Client: The target is a YhcH/YjgK/YiaL family protein from Opitutaceae: MIFDTLANARRYAGLHPGFDASFDYLRRFDHATPDGRHDIDGDRIYALVQSYETRPAEAPDKFFETHRRYIDIQYLVAGEEAIPCVPAARLTTQQTYDAQRDLLLYTDCMHETPALSEFCPGDFAIYFPEDAHKPGCTLRPGHSANVRKIVIKIAV

The starting antibody Fv is: VH: QVQLQQWGAGLLKPSETLSLTCAVYGGSFSRAAFSWIRQPPGKGLEWIGEIGYSGSPYYNPSLKSRVTISVDTSKNQFSLKLSSVTAADTAVYYCARAARLKNGPLTDNWGQGTLVTVSS VL: DVVMTQSPLSLPVTPGEPASISCRSSQSLENPSGLSLLDWYLQKPGQSPQLLIYLASNRASGVPDRFSGSGSGTDFTLKISRVEAEDVGVYYCMQTLKYPYTFGQGTKVEIK

In silico complex, binder last:
Amino acid sequence: MIFDTLANARRYAGLHPGFDASFDYLRRFDHATPDGRHDIDGDRIYALVQSYETRPAEAPDKFFETHRRYIDIQYLVAGEEAIPCVPAARLTTQQTYDAQRDLLLYTDCMHETPALSEFCPGDFAIYFPEDAHKPGCTLRPGHSANVRKIVIKIAV
Amino acid sequence: QVQLQQWGAGLLKPSETLSLTCAVYGGSFSRAAFSWIRQPPGKGLEWIGEIGYSGSPYYNPSLKSRVTISVDTSKNQFSLKLSSVTAADTAVYYCARAARLKNGPLTDNWGQGTLVTVSS
Amino acid sequence: DVVMTQSPLSLPVTPGEPASISCRSSQSLENPSGLSLLDWYLQKPGQSPQLLIYLASNRASGVPDRFSGSGSGTDFTLKISRVEAEDVGVYYCMQTLKYPYTFGQGTKVEIK
Repeated sequence: MIFDTLANARRYAGLHPGFDASFDYLRRFDHATPDGRHDIDGDRIYALVQSYETRPAEAPDKFFETHRRYIDIQYLVAGEEAIPCVPAARLTTQQTYDAQRDLLLYTDCMHETPALSEFCPGDFAIYFPEDAHKPGCTLRPGHSANVRKIVIKIAV
Repeated sequence: QVQLQQWGAGLLKPSETLSLTCAVYGGSFSRAAFSWIRQPPGKGLEWIGEIGYSGSPYYNPSLKSRVTISVDTSKNQFSLKLSSVTAADTAVYYCARAARLKNGPLTDNWGQGTLVTVSS
Repeated sequence: DVVMTQSPLSLPVTPGEPASISCRSSQSLENPSGLSLLDWYLQKPGQSPQLLIYLASNRASGVPDRFSGSGSGTDFTLKISRVEAEDVGVYYCMQTLKYPYTFGQGTKVEIK
């Protein structure tokens, strides 16, 4: 997993042929863009523009998750967010892989201390298929924040 | 097997403070969310609030000015206080525990319920 | 607040019949990961509620296969393929997407 600011994105562009187009999309992002799906290169590369409120890491909708068919680039447009990350090999699956959502959920592990990414606007992370991540967590305890985020899905 | 036991005074006068305690037996207290839910007689369920193991509470806005939920990790207990009660607060009060470690989401273990009656 | 609307509110059944309960939310219950944050509970007479279904379609541990959940977005359904006498009680849907968490009004299932 990678966590950095958009200003530094060039150092990662060589890791996948879809990253250049993805970072260009983020640099040109118009804040007036509506939420929802926006294609960059058909189903090979697309952006999900999302708005939501952060929740505690123990909230009922907070699971560690992985994706098999896509790499995530998660970029914070506005607000604040914490995303814990653990190698998926260290976790136990919650249920079977959901091919329609490209989603596999995991149980929390009592003995793992996750790598924690604390997002400010302009920060991004790259989550590969082996990176179990828990999006949408509250950064400051007791302070839910409104988030605007772009998740770019890039076919592996 | 996880069990929740709850206790507290069941009869109150208007303006008093409702105080209930819930203890967790036979299971992990760590990495869990703890909730209070109430049910007026013959009516549906109302979520009061929750508190994480870390002690950060979230409350139903309709009750936020009067409610306090707290956790005591040394005793494996969590509690509800509801101040300035009226007859409208008469209900069965349930405590509940949810943990991500084995059994899925919210409220996988519930206490037995405590009827709290506020005299008119 | 997210308003949860169940139908029917009363459901008399004959043992061995299928039963179906609808739950509709005032807004989508889909979280950013695409999960529907809708749970189903059964409160048997004189008992505390017990979890049946979580994330719209997943049976909780120990819940019989005759219970199934489906739906997404704003429209959800709980089905019992063949009602048994032990299935009587009040069924509630609950959303956990937004604070405060909210329940449907309940559906009373009873033997006619």

Where do they meet?

Consultant: Mostly on target loops, around Arg55, Pro60, Asp61 and Phe63. Numbering is sequential along each chain; antibody residues carry VH or VL, and the rest are the target's. All structures and outcomes here come from computational prediction, not experiment. Each design is compared with the parent sequence, the best so far.

Client: What does VL tyrosine 99 to phenylalanine do?

Consultant: It is predicted to be tolerated, without gain, so the parent sequence stays. Lacking its hydroxyl, the ring still rests against Pro56 but leaves Arg55, a contact that seems dispensable.

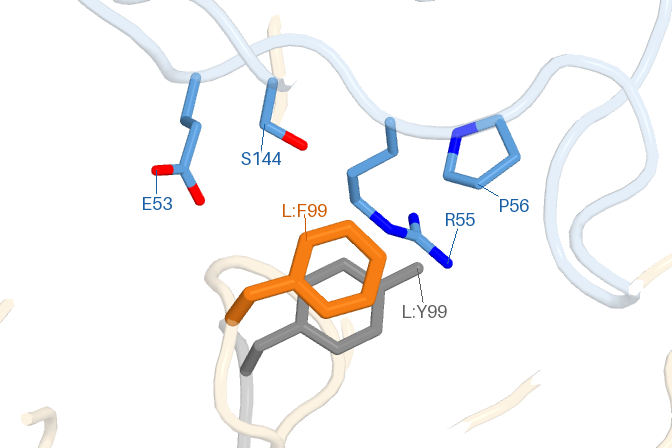
VL tyrosine 99 to phenylalanine near Arg55 and Pro56, with the old side chain gray, the new orange and the target blue. Dashes in these pictures mark polar contacts in a single prediction; the discussion ignores those that don't recur across predictions.

Client: VH serine 56 to valine, with VH alanine 98 to arginine?

Consultant: The modelled interface improves, and both are kept. VH Val56 packs against Pro141, which serine only grazes, plausibly a better nonpolar match. VH Arg98 just reaches Pro60, and VH Arg31 gains a salt bridge to Asp108. Neither substitution can be credited alone.

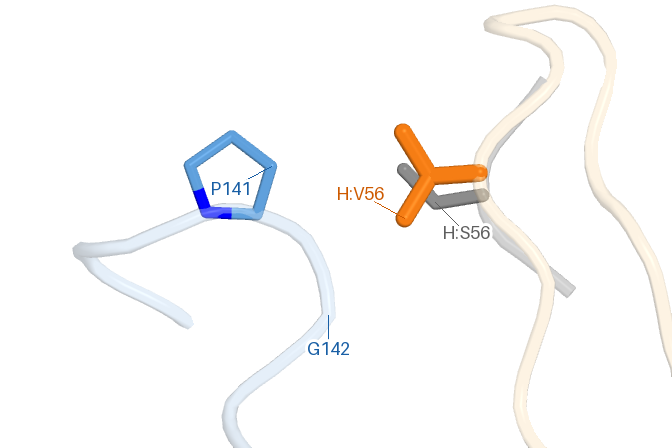
VH serine 56 to valine near Pro141 and Gly142.

Client: VH alanine 99 and VH leucine 106, both to isoleucine?

Consultant: This design outperforms the parent sequence in silico and replaces it. VH position 99 still only brushes Pro60, while VH Ile106 trades a faint Pro60 contact for packing against Asp61. VL Leu35 moves from Leu103 to Phe63. The altered branching may refine the fit.

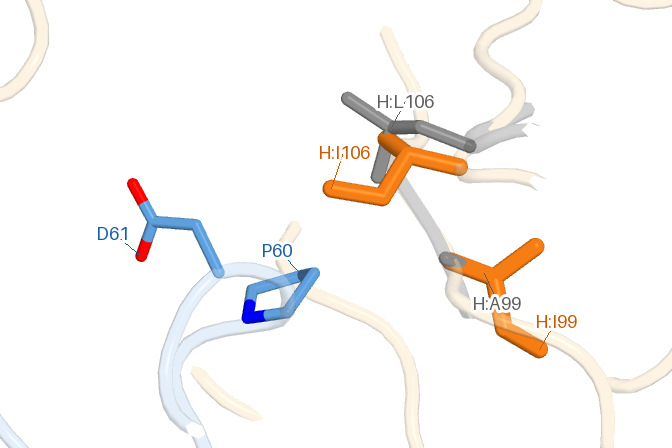
VH leucine 106 and VH alanine 99 to isoleucine near Pro60 and Asp61.

Client: VH tyrosine 53 to phenylalanine, with VH arginine 98 to methionine?

Consultant: The pair is predicted to be severely damaging and is dropped. VH Phe53 engages Glu58 more closely, but VH Met98 loses arginine's packing against Pro60. The antibody shifts, and VH Ser54 loses its hydrogen bond to Glu58. Either substitution could be responsible.

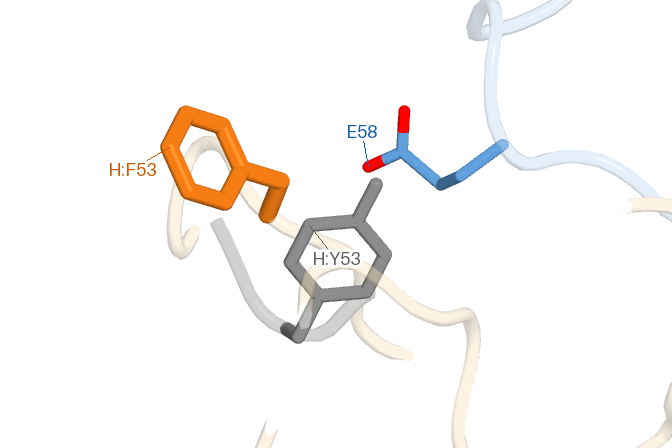
VH tyrosine 53 to phenylalanine beside Glu58.

Client: VL leucine 97 to valine?

Consultant: It is superior by the score and joins the parent sequence. Leucine skims Arg55; valine skims Arg55 and Glu53, while VH Arg100 loses contact with Gln94. These contacts don't explain the gain.

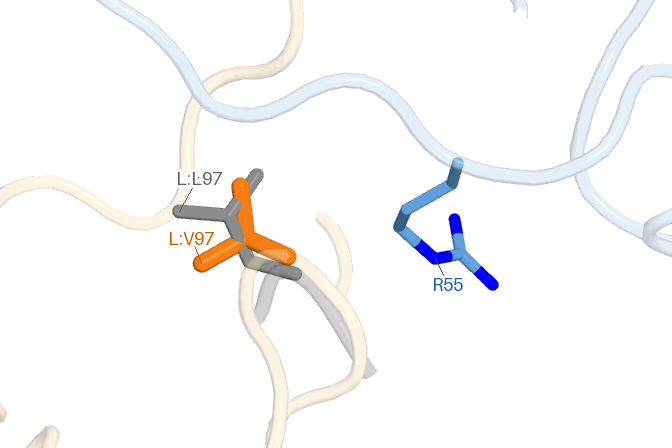
VL leucine 97 to valine beside Arg55.

Client: VL serine 36 to leucine?

Consultant: The design comes out level in silico, so serine stays. Neither residue makes lasting contact with the target.

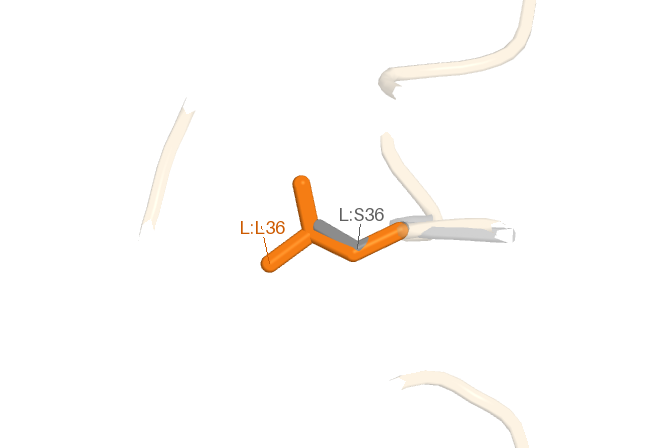
VL serine 36 to leucine, with no target residue close enough to draw.

Client: VH arginine 100 to tryptophan, with VL glycine 34 to glutamate?

Consultant: The modelled interface deteriorates, so neither is kept. Tryptophan retains Phe63 packing and a hydrogen bond to Pro60's backbone, but loses the Lys62 backbone bond and Asp108 salt bridge. VL Glu34 preserves glycine's backbone bond to Arg101. Losing arginine's charge and multiple donors is a plausible cause, though not isolated.

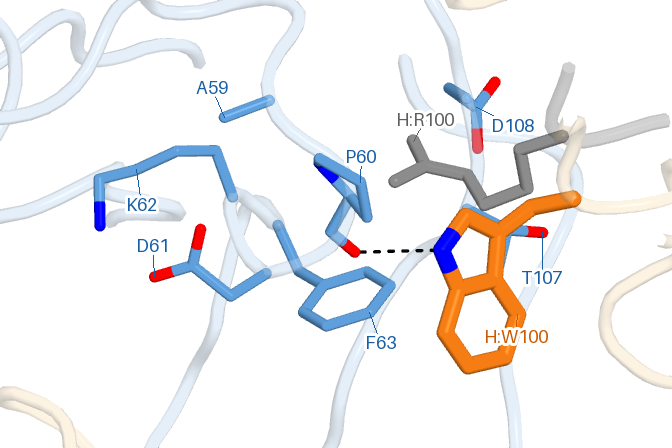
VH arginine 100 to tryptophan among Pro60, Lys62, Phe63 and Asp108.

Client: VH alanine 33 to serine, VH proline 105 to glutamate, VL asparagine 31 to aspartate and VL leucine 37 to arginine?

Consultant: Together they are predicted to be advantageous, and all carry forward. VL Arg37 adds a salt bridge and hydrogen bond to leucine's Asp61 packing, despite positive Arg55 and Lys62 nearby. VH Arg98 also pairs with Asp61. VH Ser33 keeps the Pro60 contact, while VH Glu105 and VL Asp31 stay off the target. Contacts alone cannot apportion the gain.

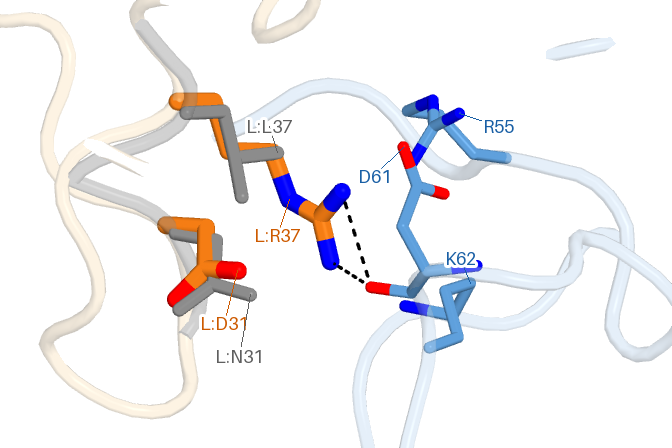
VL leucine 37 to arginine and VL asparagine 31 to aspartate near Arg55, Asp61 and Lys62.

Client: VH isoleucine 106 to tyrosine, VL leucine 35 to methionine, VL leucine 55 to phenylalanine and VL tyrosine 99 to tryptophan?

Consultant: This design is far inferior by the score and is discarded. The new aromatics all touch the target, but VL Met35 loses Phe63 and nearly loses Leu105, while VH Arg98 lets go of Pro60 and Asp61. The added bulk may crowd this loop.

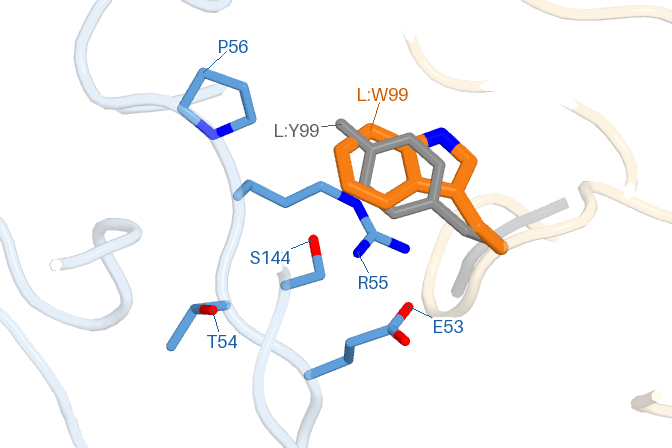
VL tyrosine 99 to tryptophan near Glu53, Arg55, Pro56 and Ser144.

Client: VH serine 33 to valine, VH proline 57 to histidine, VL serine 33 to leucine and VL arginine 37 to glutamate?

Consultant: The combination underperforms in silico, so the parent sequence stands. VL Glu37 pairs with Arg55 but puts negative charge beside Asp61. VL Leu33 swaps a Glu65 hydrogen bond for packing. Either could cost something; contacts at the two VH positions hardly change.

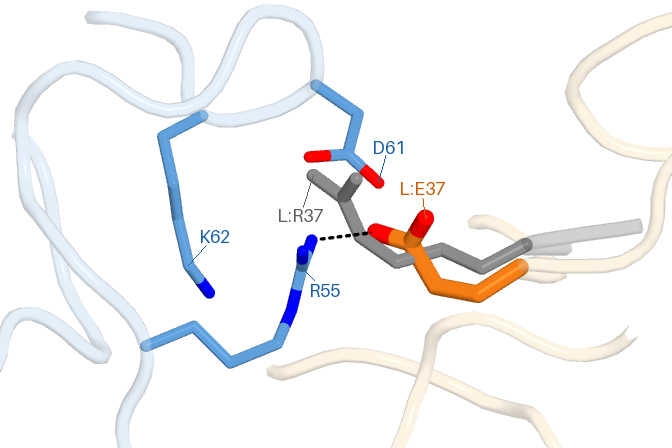
VL arginine 37 to glutamate near Arg55, Asp61 and Lys62.

Client: VL leucine 35 to tryptophan, with VL tyrosine 99 to arginine?

Consultant: That is predicted to be damaging, and neither stays. VL Trp35 lies against Arg101 and Leu103 instead of Phe63 and Leu105, perhaps sacrificing a snug hydrophobic fit. VL Arg99 holds Glu53 but loses Ser144.

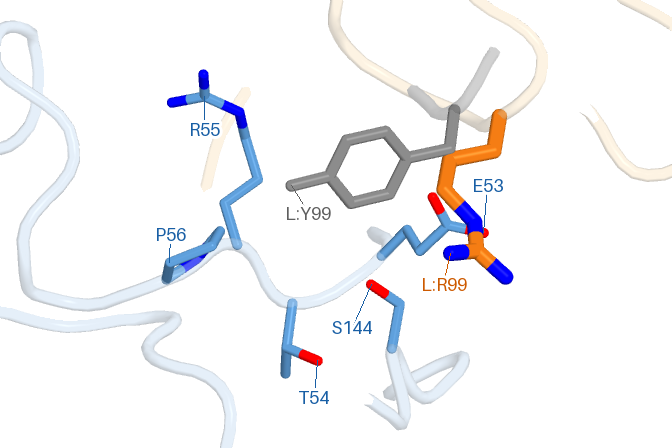
VL tyrosine 99 to arginine near Glu53 and Ser144.

Client: VH serine 54 to lysine?

Consultant: It about ties by the score and isn't adopted. Hydrogen bonds to Glu58 give way to packing, and no salt bridge appears despite the opposite charges.

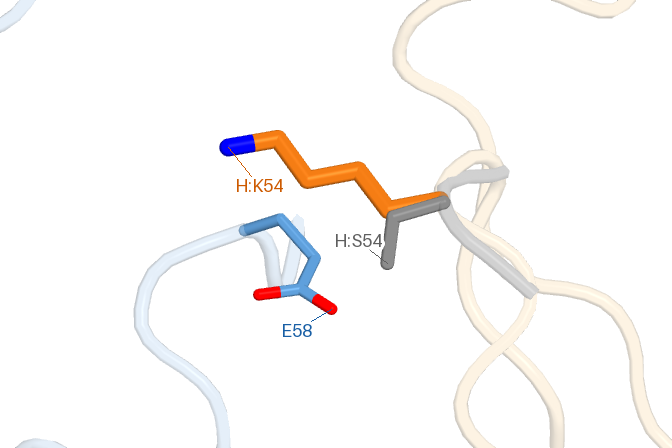
VH serine 54 to lysine beside Glu58.

Client: VH glycine 52 to lysine, VH isoleucine 99 to valine, VH isoleucine 106 to phenylalanine and VL arginine 37 to asparagine?

Consultant: The modelled interface deteriorates, and none is retained. VH Lys52 gains packing against Pro56 and Glu58, VH Val99 withdraws from Pro60, and VH Phe106 keeps isoleucine's partners. VL Asn37 hydrogen-bonds to Asp61 without the salt bridge. Crowding is possible, but no single cause emerges.

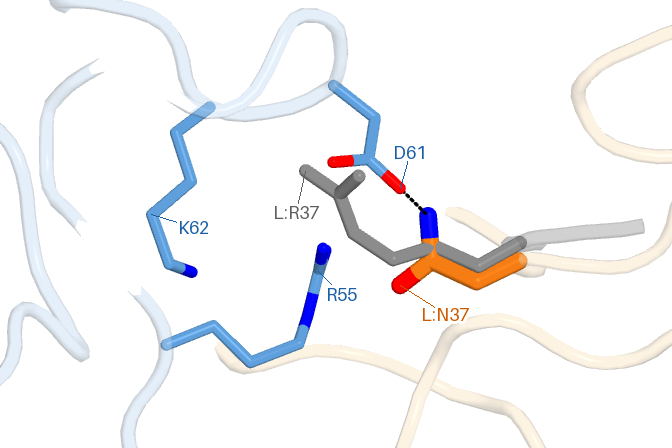
VL arginine 37 to asparagine near Arg55, Asp61 and Lys62.

Client: VH proline 57 to isoleucine, with VH tyrosine 58 to phenylalanine?

Consultant: The pair is predicted to be tolerated, leaving the parent sequence unchanged. VH position 57 still grazes Gly142. VH Phe58 loses Thr138 and the hydrogen bond to Gly142's backbone, but new packing against His143 and Ser144 may compensate.

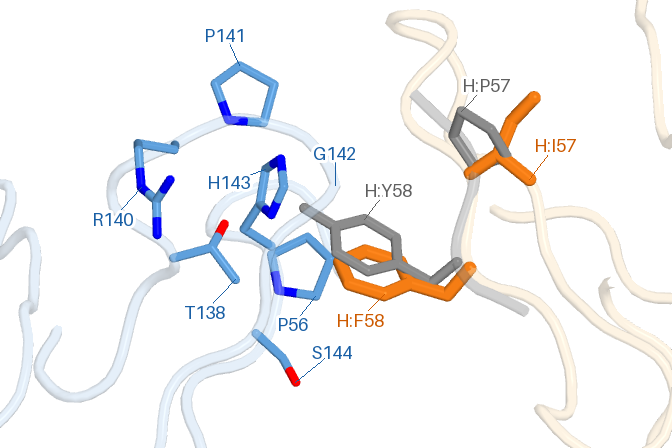
VH tyrosine 58 to phenylalanine and VH proline 57 to isoleucine near Thr138, Gly142, His143 and Ser144.

Client: VL threonine 96 to serine?

Consultant: The modelled interface holds steady, and threonine remains. The hydrogen bond to Arg55 survives, presumably because it uses the antibody's backbone.

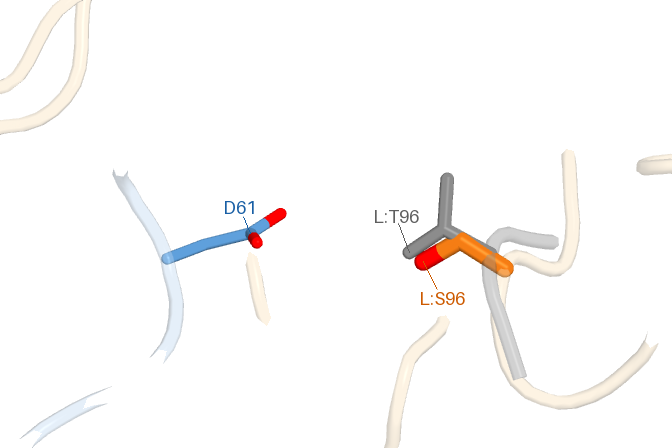
VL threonine 96 to serine beside Asp61.

Client: VL arginine 37 to leucine?

Consultant: This reversal performs about equally in silico, so arginine stays. Leucine still packs against Asp61, whose salt bridges to VL Arg37 and VH Arg98 disappear, while VH Arg100 regains one with Asp108. The Asp61 bridges therefore seem to add little overall, perhaps offset by repulsion from Arg55 and Lys62.

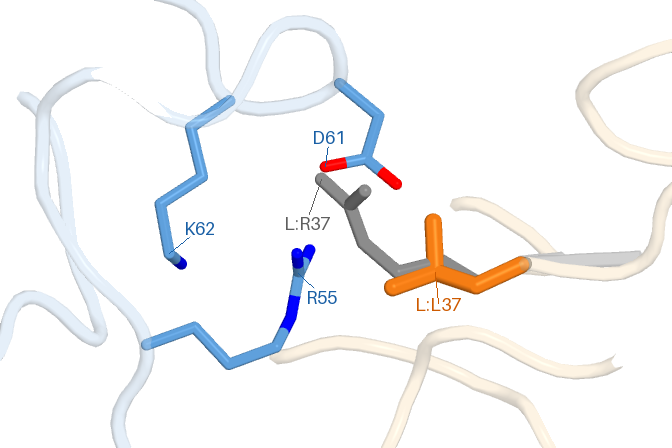
VL arginine 37 to leucine near Arg55, Asp61 and Lys62.

Client: Which design is best overall?

Consultant: The one carrying VH Ser33, Val56, Arg98, Ile99, Glu105 and Ile106, with VL Asp31, Arg37 and Val97. It far outperforms the start in silico, with a confidently predicted interface: VH: QVQLQQWGAGLLKPSETLSLTCAVYGGSFSRASFSWIRQPPGKGLEWIGEIGYSGVPYYNPSLKSRVTISVDTSKNQFSLKLSSVTAADTAVYYCARRIRLKNGEITDNWGQGTLVTVSS VL: DVVMTQSPLSLPVTPGEPASISCRSSQSLEDPSGLSRLDWYLQKPGQSPQLLIYLASNRASGVPDRFSGSGSGTDFTLKISRVEAEDVGVYYCMQTVKYPYTFGQGTKVEIK

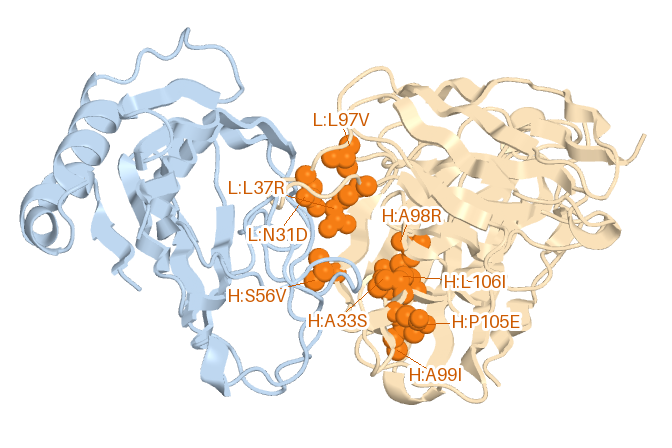
The final complex, with the target pale blue, the antibody pale orange and side chains differing from the start as orange spheres.

Client: What does this target want from a binder?

Consultant: The predictions favor surrounding the Pro60 to Phe63 loop: VH Arg100 donating hydrogen bonds to its backbone, VH Arg98 against Pro60, and medium-sized aliphatic side chains at VH 106, VL 35 and VL 55. Around that, they favor VH Val56 against Pro141, an aromatic ring at VH 58, VL Ser33 bonding to Glu65, and VL Val97, the only gain isolated to one substitution. VL 37 accepts arginine or leucine.

They disfavor designs that replace VH Arg98 or VH Arg100, crowd the loop with aromatics, or put an acid at VL 37 beside Asp61, though each warning rests on combined substitutions.